Scientist: A tyrosine sits among glutamates on the strands of our target, protein NATD1 from Tetranychidae. The binder is a helical miniprotein of 86 residues.

Target: MAYVRGTLRSLLEMPLKSAPPMVKLNLSTLSVHHDQDSNEFTISCGKGGDKAVLNYEYLANDLVELYHTEVPVTCRGQGVAKLLAQAAFQFVVDNNLRAKVTCTYLQRFLSKNPEREFLKHVVS

Starting binder: QDFLAELARLSPEERAAVLEMLREAKRRLRAAGIDIAAPGENENRVEARRAVRRAARGNEFAIRFARRLLRSESFGRQLRRLLEAQ

Here is the predicted structure of the unmutated complex.
Amino acid sequence: MAYVRGTLRSLLEMPLKSAPPMVKLNLSTLSVHHDQDSNEFTISCGKGGDKAVLNYEYLANDLVELYHTEVPVTCRGQGVAKLLAQAAFQFVVDNNLRAKVTCTYLQRFLSKNPEREFLKHVVS
Amino acid sequence: QDFLAELARLSPEERAAVLEMLREAKRRLRAAGIDIAAPGENENRVEARRAVRRAARGNEFAIRFARRLLRSESFGRQLRRLLEAQ
């Protein structure tokens, strides 16, 4: 790994720790993008533009169904599915929505991360 | 889940709306250079979901069909079969 800071030319090759600009690292959630027109959260995380995605759909004005999460092989090992889940549930909380969780990954996420703030918005 | 069979069981009005949605989704994918028959590509599936969702807008029969299709565990395979059928 070429992270000898004296040369500084491998600045961004360091394993995503707090690179010299703390500003760059302060996005611990990395680039979670929320496209409200497509009802999805994405993270660009693989070579060639591969994206991890979480899809949702409104069932009513105050009710969303979280129905699909997909992480391509090139995005694995970076915790991106957890980041997507956290962003989606925070969106649910921030907008005072009810969430029907039919995606199996997200069901497991809630089992393993039973935060009361998220759970009180979840409907069956 | 057999979406070809579901399509065949729809009323003529519902089926016409879904076929128009599928034609539009196919058009969008071709315009984007996306081949959903290509193996294993996540970005193609992401774009295919977007194309289906956008193609269904404005028609309640298409929206209902698309909702079921988008939730399928085999979305990519089912969409490919639907598009190859017409």

Colleague: That is the target's Y67, and the binder's third and fourth helices face its sheet. All structures and outcomes here are computed, not measured.

Scientist: Rate R71A as a change to the binder.

Colleague: Very harmful, the prediction says. On helix 4, R71 lies against the target's Y67 and forms a salt bridge with E65. Alanine has neither the reach nor the charge, and no reliable pose emerges.

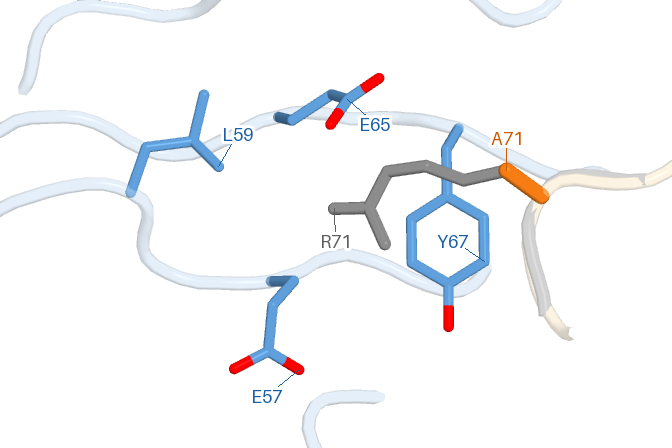
R71A overlaid on the earlier pose near E65 and Y67, with the old side chain gray, the new one orange and target residues blue. The close-ups each come from a single predicted structure, whose polar contacts are dashed; only those that persist from model to model count as bonds in the text.

Scientist: Is E43V+R53H favourable or unfavourable?

Colleague: Strongly favourable in the model, so it becomes the current lead. Both sit on helix 3. E43 only grazes the target, whereas valine rests against its G49. H53 keeps arginine's hydrogen bond to the target's D37 backbone and its contacts with S38 and N39, but gives up the E57 salt bridge. Removing a negative charge near an acidic surface may help, though neither mutation is isolated.

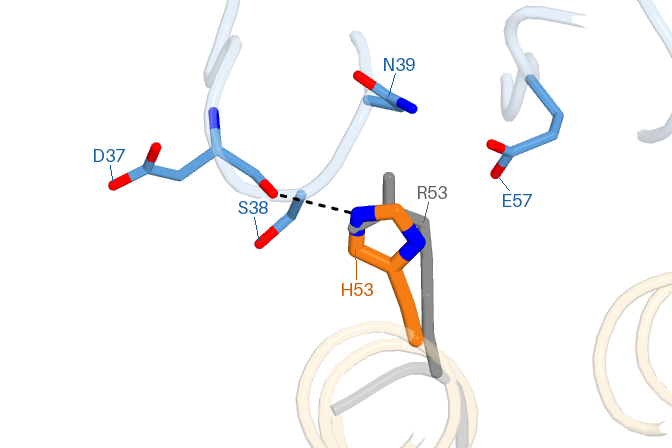
R53H beside the target's D37, S38, N39 and E57.

Scientist: Is N42G+R54V+R71Y expected to increase affinity?

Colleague: No, a large decrease is expected, with no trustworthy pose. On helix 3, N42 hydrogen-bonds to the target's K51 backbone and touches P72, while R54 bonds to D35 and S38. Glycine and valine lack those polar groups, and tyrosine lacks R71's charge. Any of them could be responsible.

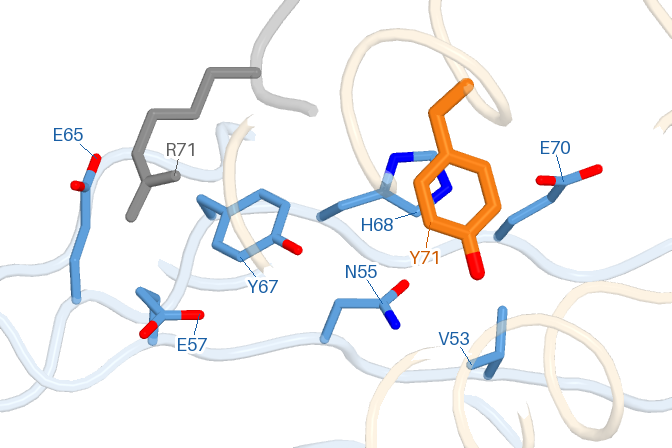
R71Y overlaid on the earlier pose near the target's E65 and Y67.

Scientist: Does the R67I variant bind more tightly than the current lead?

Colleague: No, much less tightly, as predicted. The binder's R67, on helix 4, hydrogen-bonds to the backbone of the target's Y58. An isoleucine side chain cannot, which may be why the pose becomes uncertain.

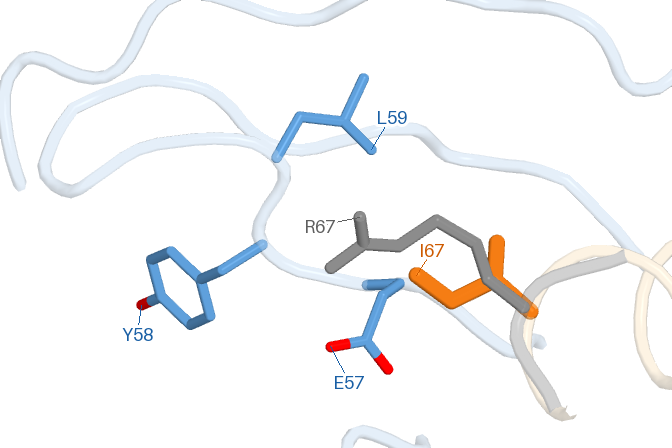
R67I overlaid on the earlier pose near the target's E57, Y58 and L59.

Scientist: How would you rate N42K+R54K+L70A?

Colleague: Most likely very harmful; the model finds no dependable arrangement. Lysine replaces N42's compact amide, though at 54 it preserves the charge. Alanine shortens L70, the helix 4 residue resting on the target's Y67. Their effects cannot be separated.

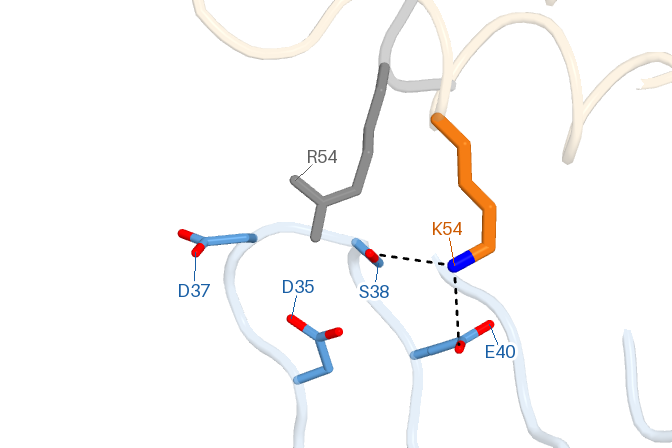
R54K beside the target's D35, D37, S38 and E40.

Scientist: Does R45N+H53R look favourable?

Colleague: Strongly unfavourable, by prediction. On helix 3, R45's salt bridge with the target's E70 becomes a neutral hydrogen bond. The restored R53 bonds to E40 and the S38 backbone in place of histidine's contacts, and the binder's R54 loses its bridge to D35. The new charge pair apparently fails to make up for those lost.

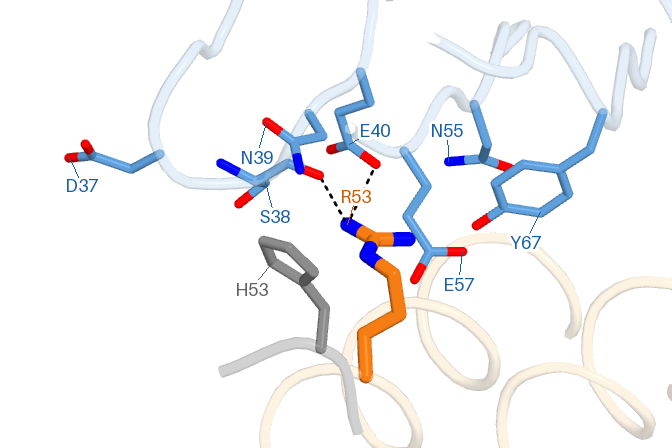
H53R beside the target's D37, S38, N39 and E40.

Scientist: Should L70W raise affinity?

Colleague: No, a steep drop is expected. Leucine fits against the target's Y67, but with tryptophan the binder has no convincing placement. The larger ring may not fit there.

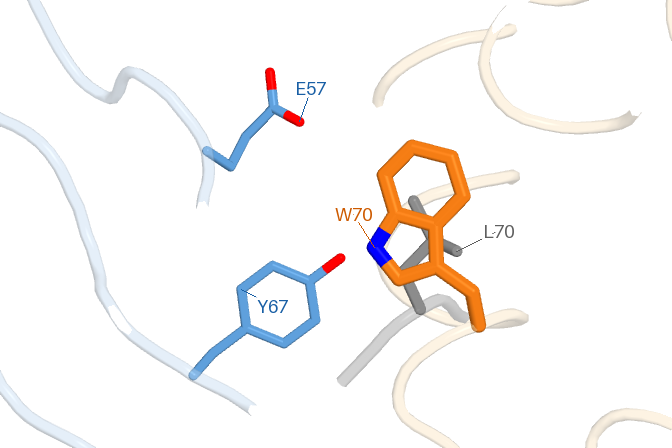
L70W beside the target's E57 and Y67.

Scientist: Does R50L+R71D bind more tightly?

Colleague: No, far less tightly in the prediction, with no settled pose. R50, on helix 3, pairs with the target's E40, despite the like charge of K51 nearby. Leucine removes that pairing, and aspartate at 71 would probably repel the target's E65.

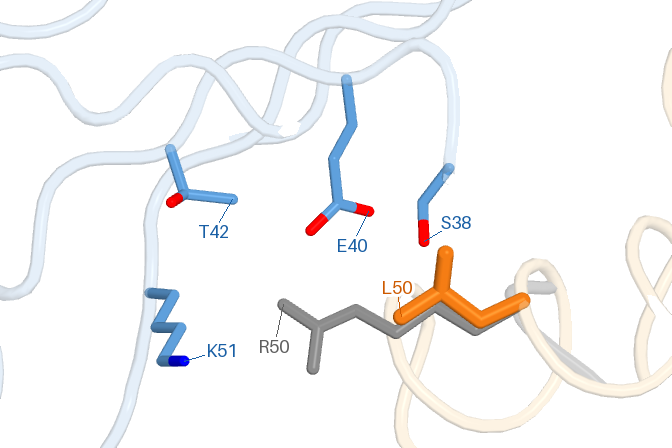
R50L overlaid on the earlier pose near the target's E40 and K51.

Scientist: Rate V46I for me.

Colleague: Beneficial, most likely, and it becomes the current lead. Valine on helix 3 touches the target's V53; isoleucine keeps that contact and also reaches K51. The added carbon plausibly fills space beside the greasy stem of that lysine.

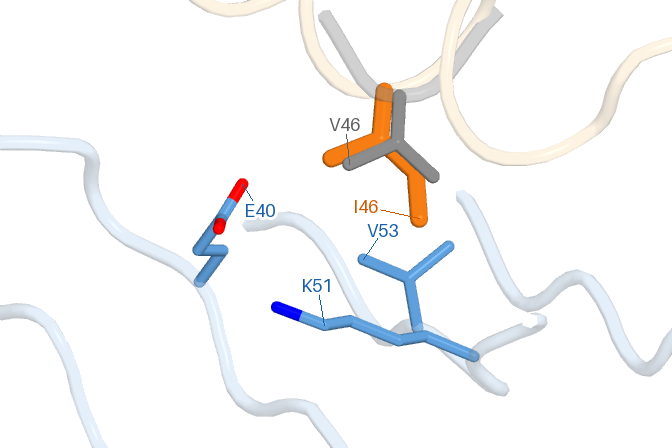
V46I beside the target's E40, K51 and V53.

Scientist: Favourable or unfavourable: R50L+R67N?

Colleague: Very unfavourable, as modelled, and the pose is unresolved. In the current lead, the binder's R67 lies along the target's E57 and L59, pairing with E57. Asparagine is shorter and neutral, and leucine again removes R50's bridge to E40.

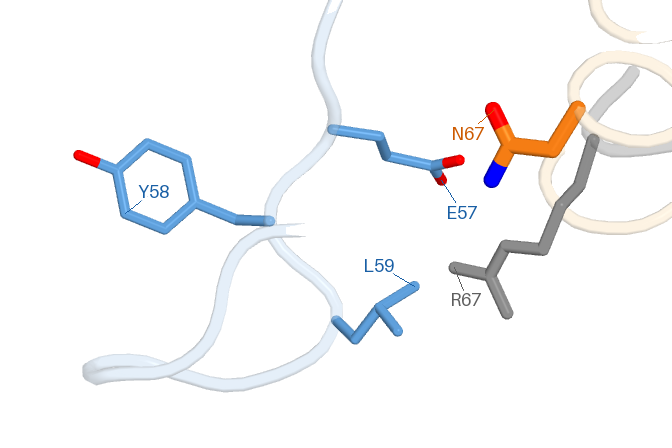
R67N overlaid on the earlier pose near the target's E57 and L59.

Scientist: Is a gain expected from R50D+R67L+R71A?

Colleague: No, a large loss is expected, without a credible pose. R71 now bridges the target's E57 as well as E65. This variant strips positive charge from opposite E40, E57 and E65, and puts an acid by E40, so poor charge matching is a likely cause.

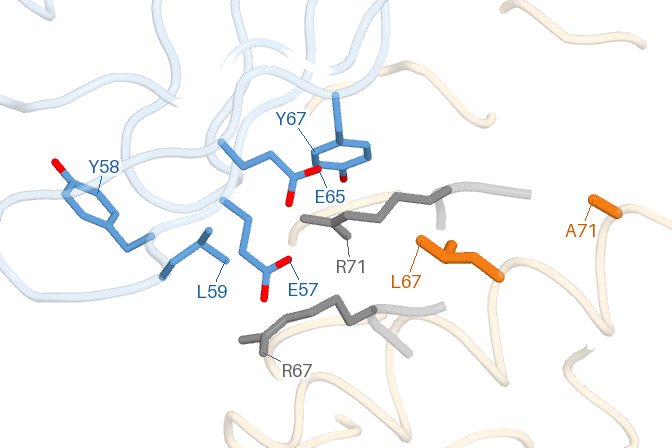
R71A and R67L overlaid on the earlier pose near the target's E57, L59, E65 and Y67.

Scientist: Does V43Q+H53A+R54K bind more tightly than the current lead?

Colleague: Yes, more tightly by prediction, and it takes over as the current lead. Q43 only brushes the target, like the valine before it, and A53 gives up histidine's contacts with D37 and S38. K54 keeps the hydrogen bond to S38, switches its salt bridge from D35 to D37, and nestles against D37 and S38. The binder's R50 also gains contact with S38. Alanine may make room for this closer fit, but the credit cannot be divided.

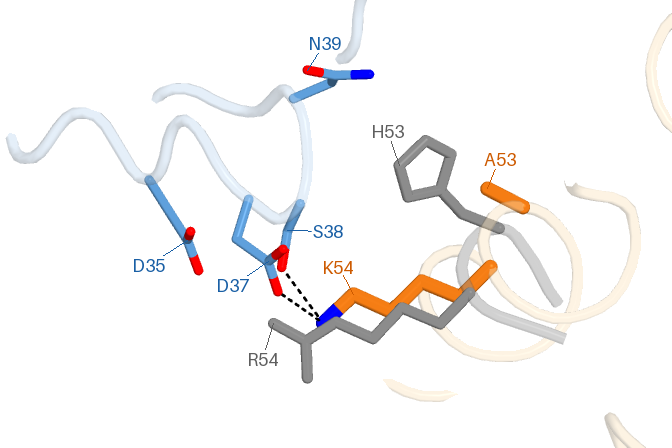
R54K and H53A beside the target's D35, D37, S38 and N39.

Scientist: What rating does R71M get?

Colleague: Very harmful, the model suggests. Methionine still touches the target's Y67 and reaches T102, but cannot pair with E57 or E65. Elsewhere, the binder's R49 and R57 gain salt bridges, while its R67 loses one and N42 and I46 slip off the target's P72 and V53. A long side chain without charge seems insufficient at 71.

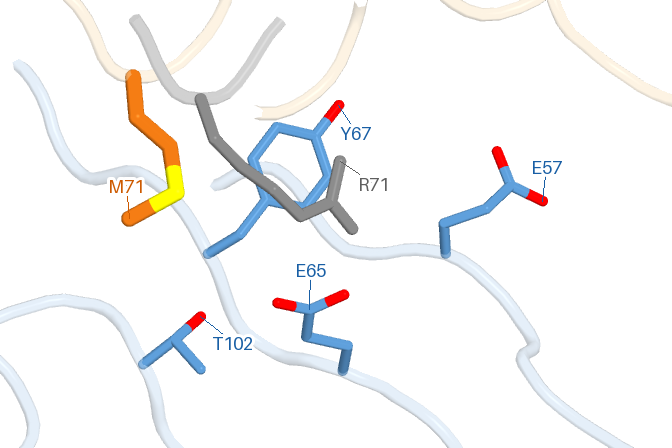
R71M beside the target's E57, E65, Y67 and T102.

Scientist: Would N42Y+R71E be favourable?

Colleague: Strongly unfavourable in the prediction, with no clear docking. N42 tucks against the target's D50 and P72 while bonding to the K51 backbone, and tyrosine may be too bulky there. Glutamate at 71 would face the acids that arginine attracts.

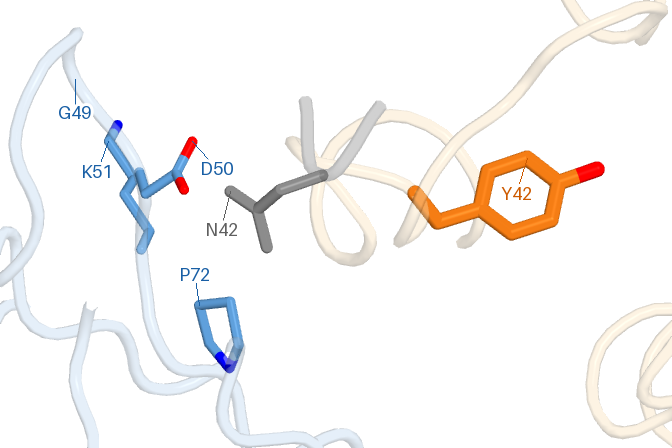
N42Y overlaid on the earlier pose near the target's D50, K51 and P72.

Scientist: Is A53R+L70P expected to improve affinity?

Colleague: No, a sharp decrease is expected, and the binder's position is uncertain. A53 has no lasting target contact, and arginine there might crowd its neighbours. Proline removes leucine's contact with the target's Y67 and could distort helix 4.

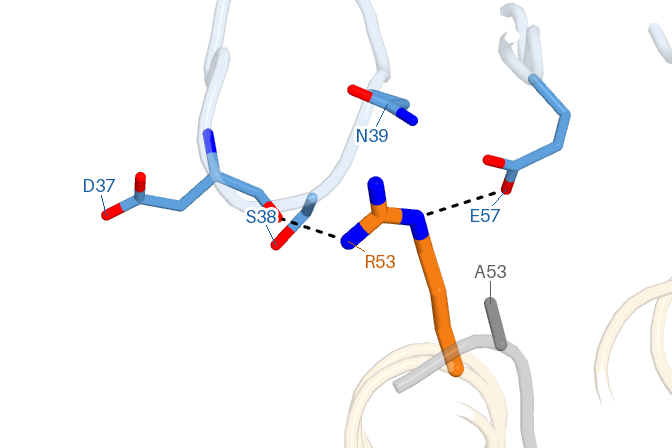
A53R beside the target's D37, S38, N39 and E57.

Scientist: Does N42Y+R49S bind more tightly?

Colleague: No, much less tightly, as computed, with no reliable pose. R49, on helix 3, lies against the target's H68 and hydrogen-bonds to it; serine is probably too short. Tyrosine again replaces N42, so neither takes sole blame.

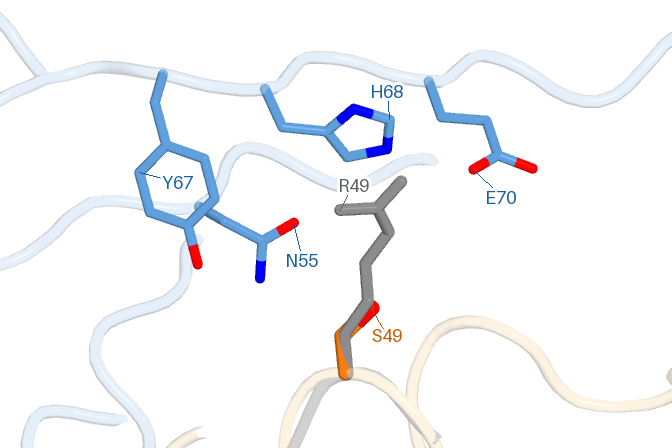
R49S overlaid on the earlier pose near the target's H68 and E70.

Scientist: Which design comes out best?

Colleague: The one carrying E43Q+V46I+R53A+R54K relative to the start. Its predicted binding is far better, and its modelled interface is confident.

Its sequence: QDFLAELARLSPEERAAVLEMLREAKRRLRAAGIDIAAPGENQNRIEARRAVAKAARGNEFAIRFARRLLRSESFGRQLRRLLEAQ

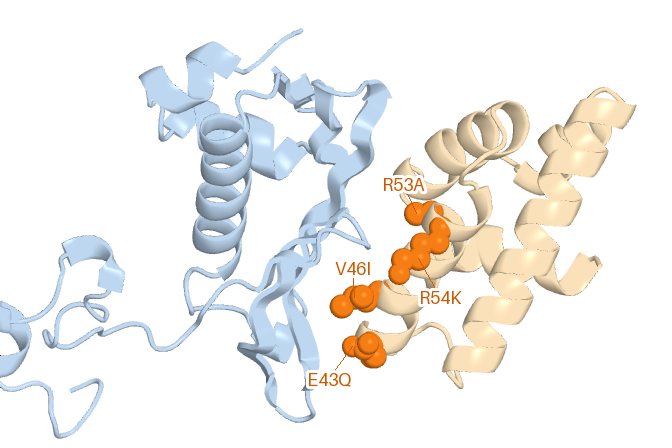
The final complex, with the target pale blue, the binder pale orange and changed side chains as orange spheres.

Scientist: What does this target want from a binder?

Colleague: The predictions favour long, positive side chains facing its acids: R71 for E57 and E65, R67 for E57, R45 for E70, R50 for E40 and K54 for D37. They also favour moderately sized hydrophobic residues, I46 on the target's V53 and L70 on Y67. The binder's N42 and R57 hydrogen-bond to the target's backbone, and R49 to H68, while position 53 can be small.

Single mutations give the firmest support, at 46, 67, 70 and 71; the rest relies on combined changes or contacts alone. The predictions argue against removing the charge at 67 or 71, placing tryptophan at 70 and, less directly, putting acids opposite the target's glutamates.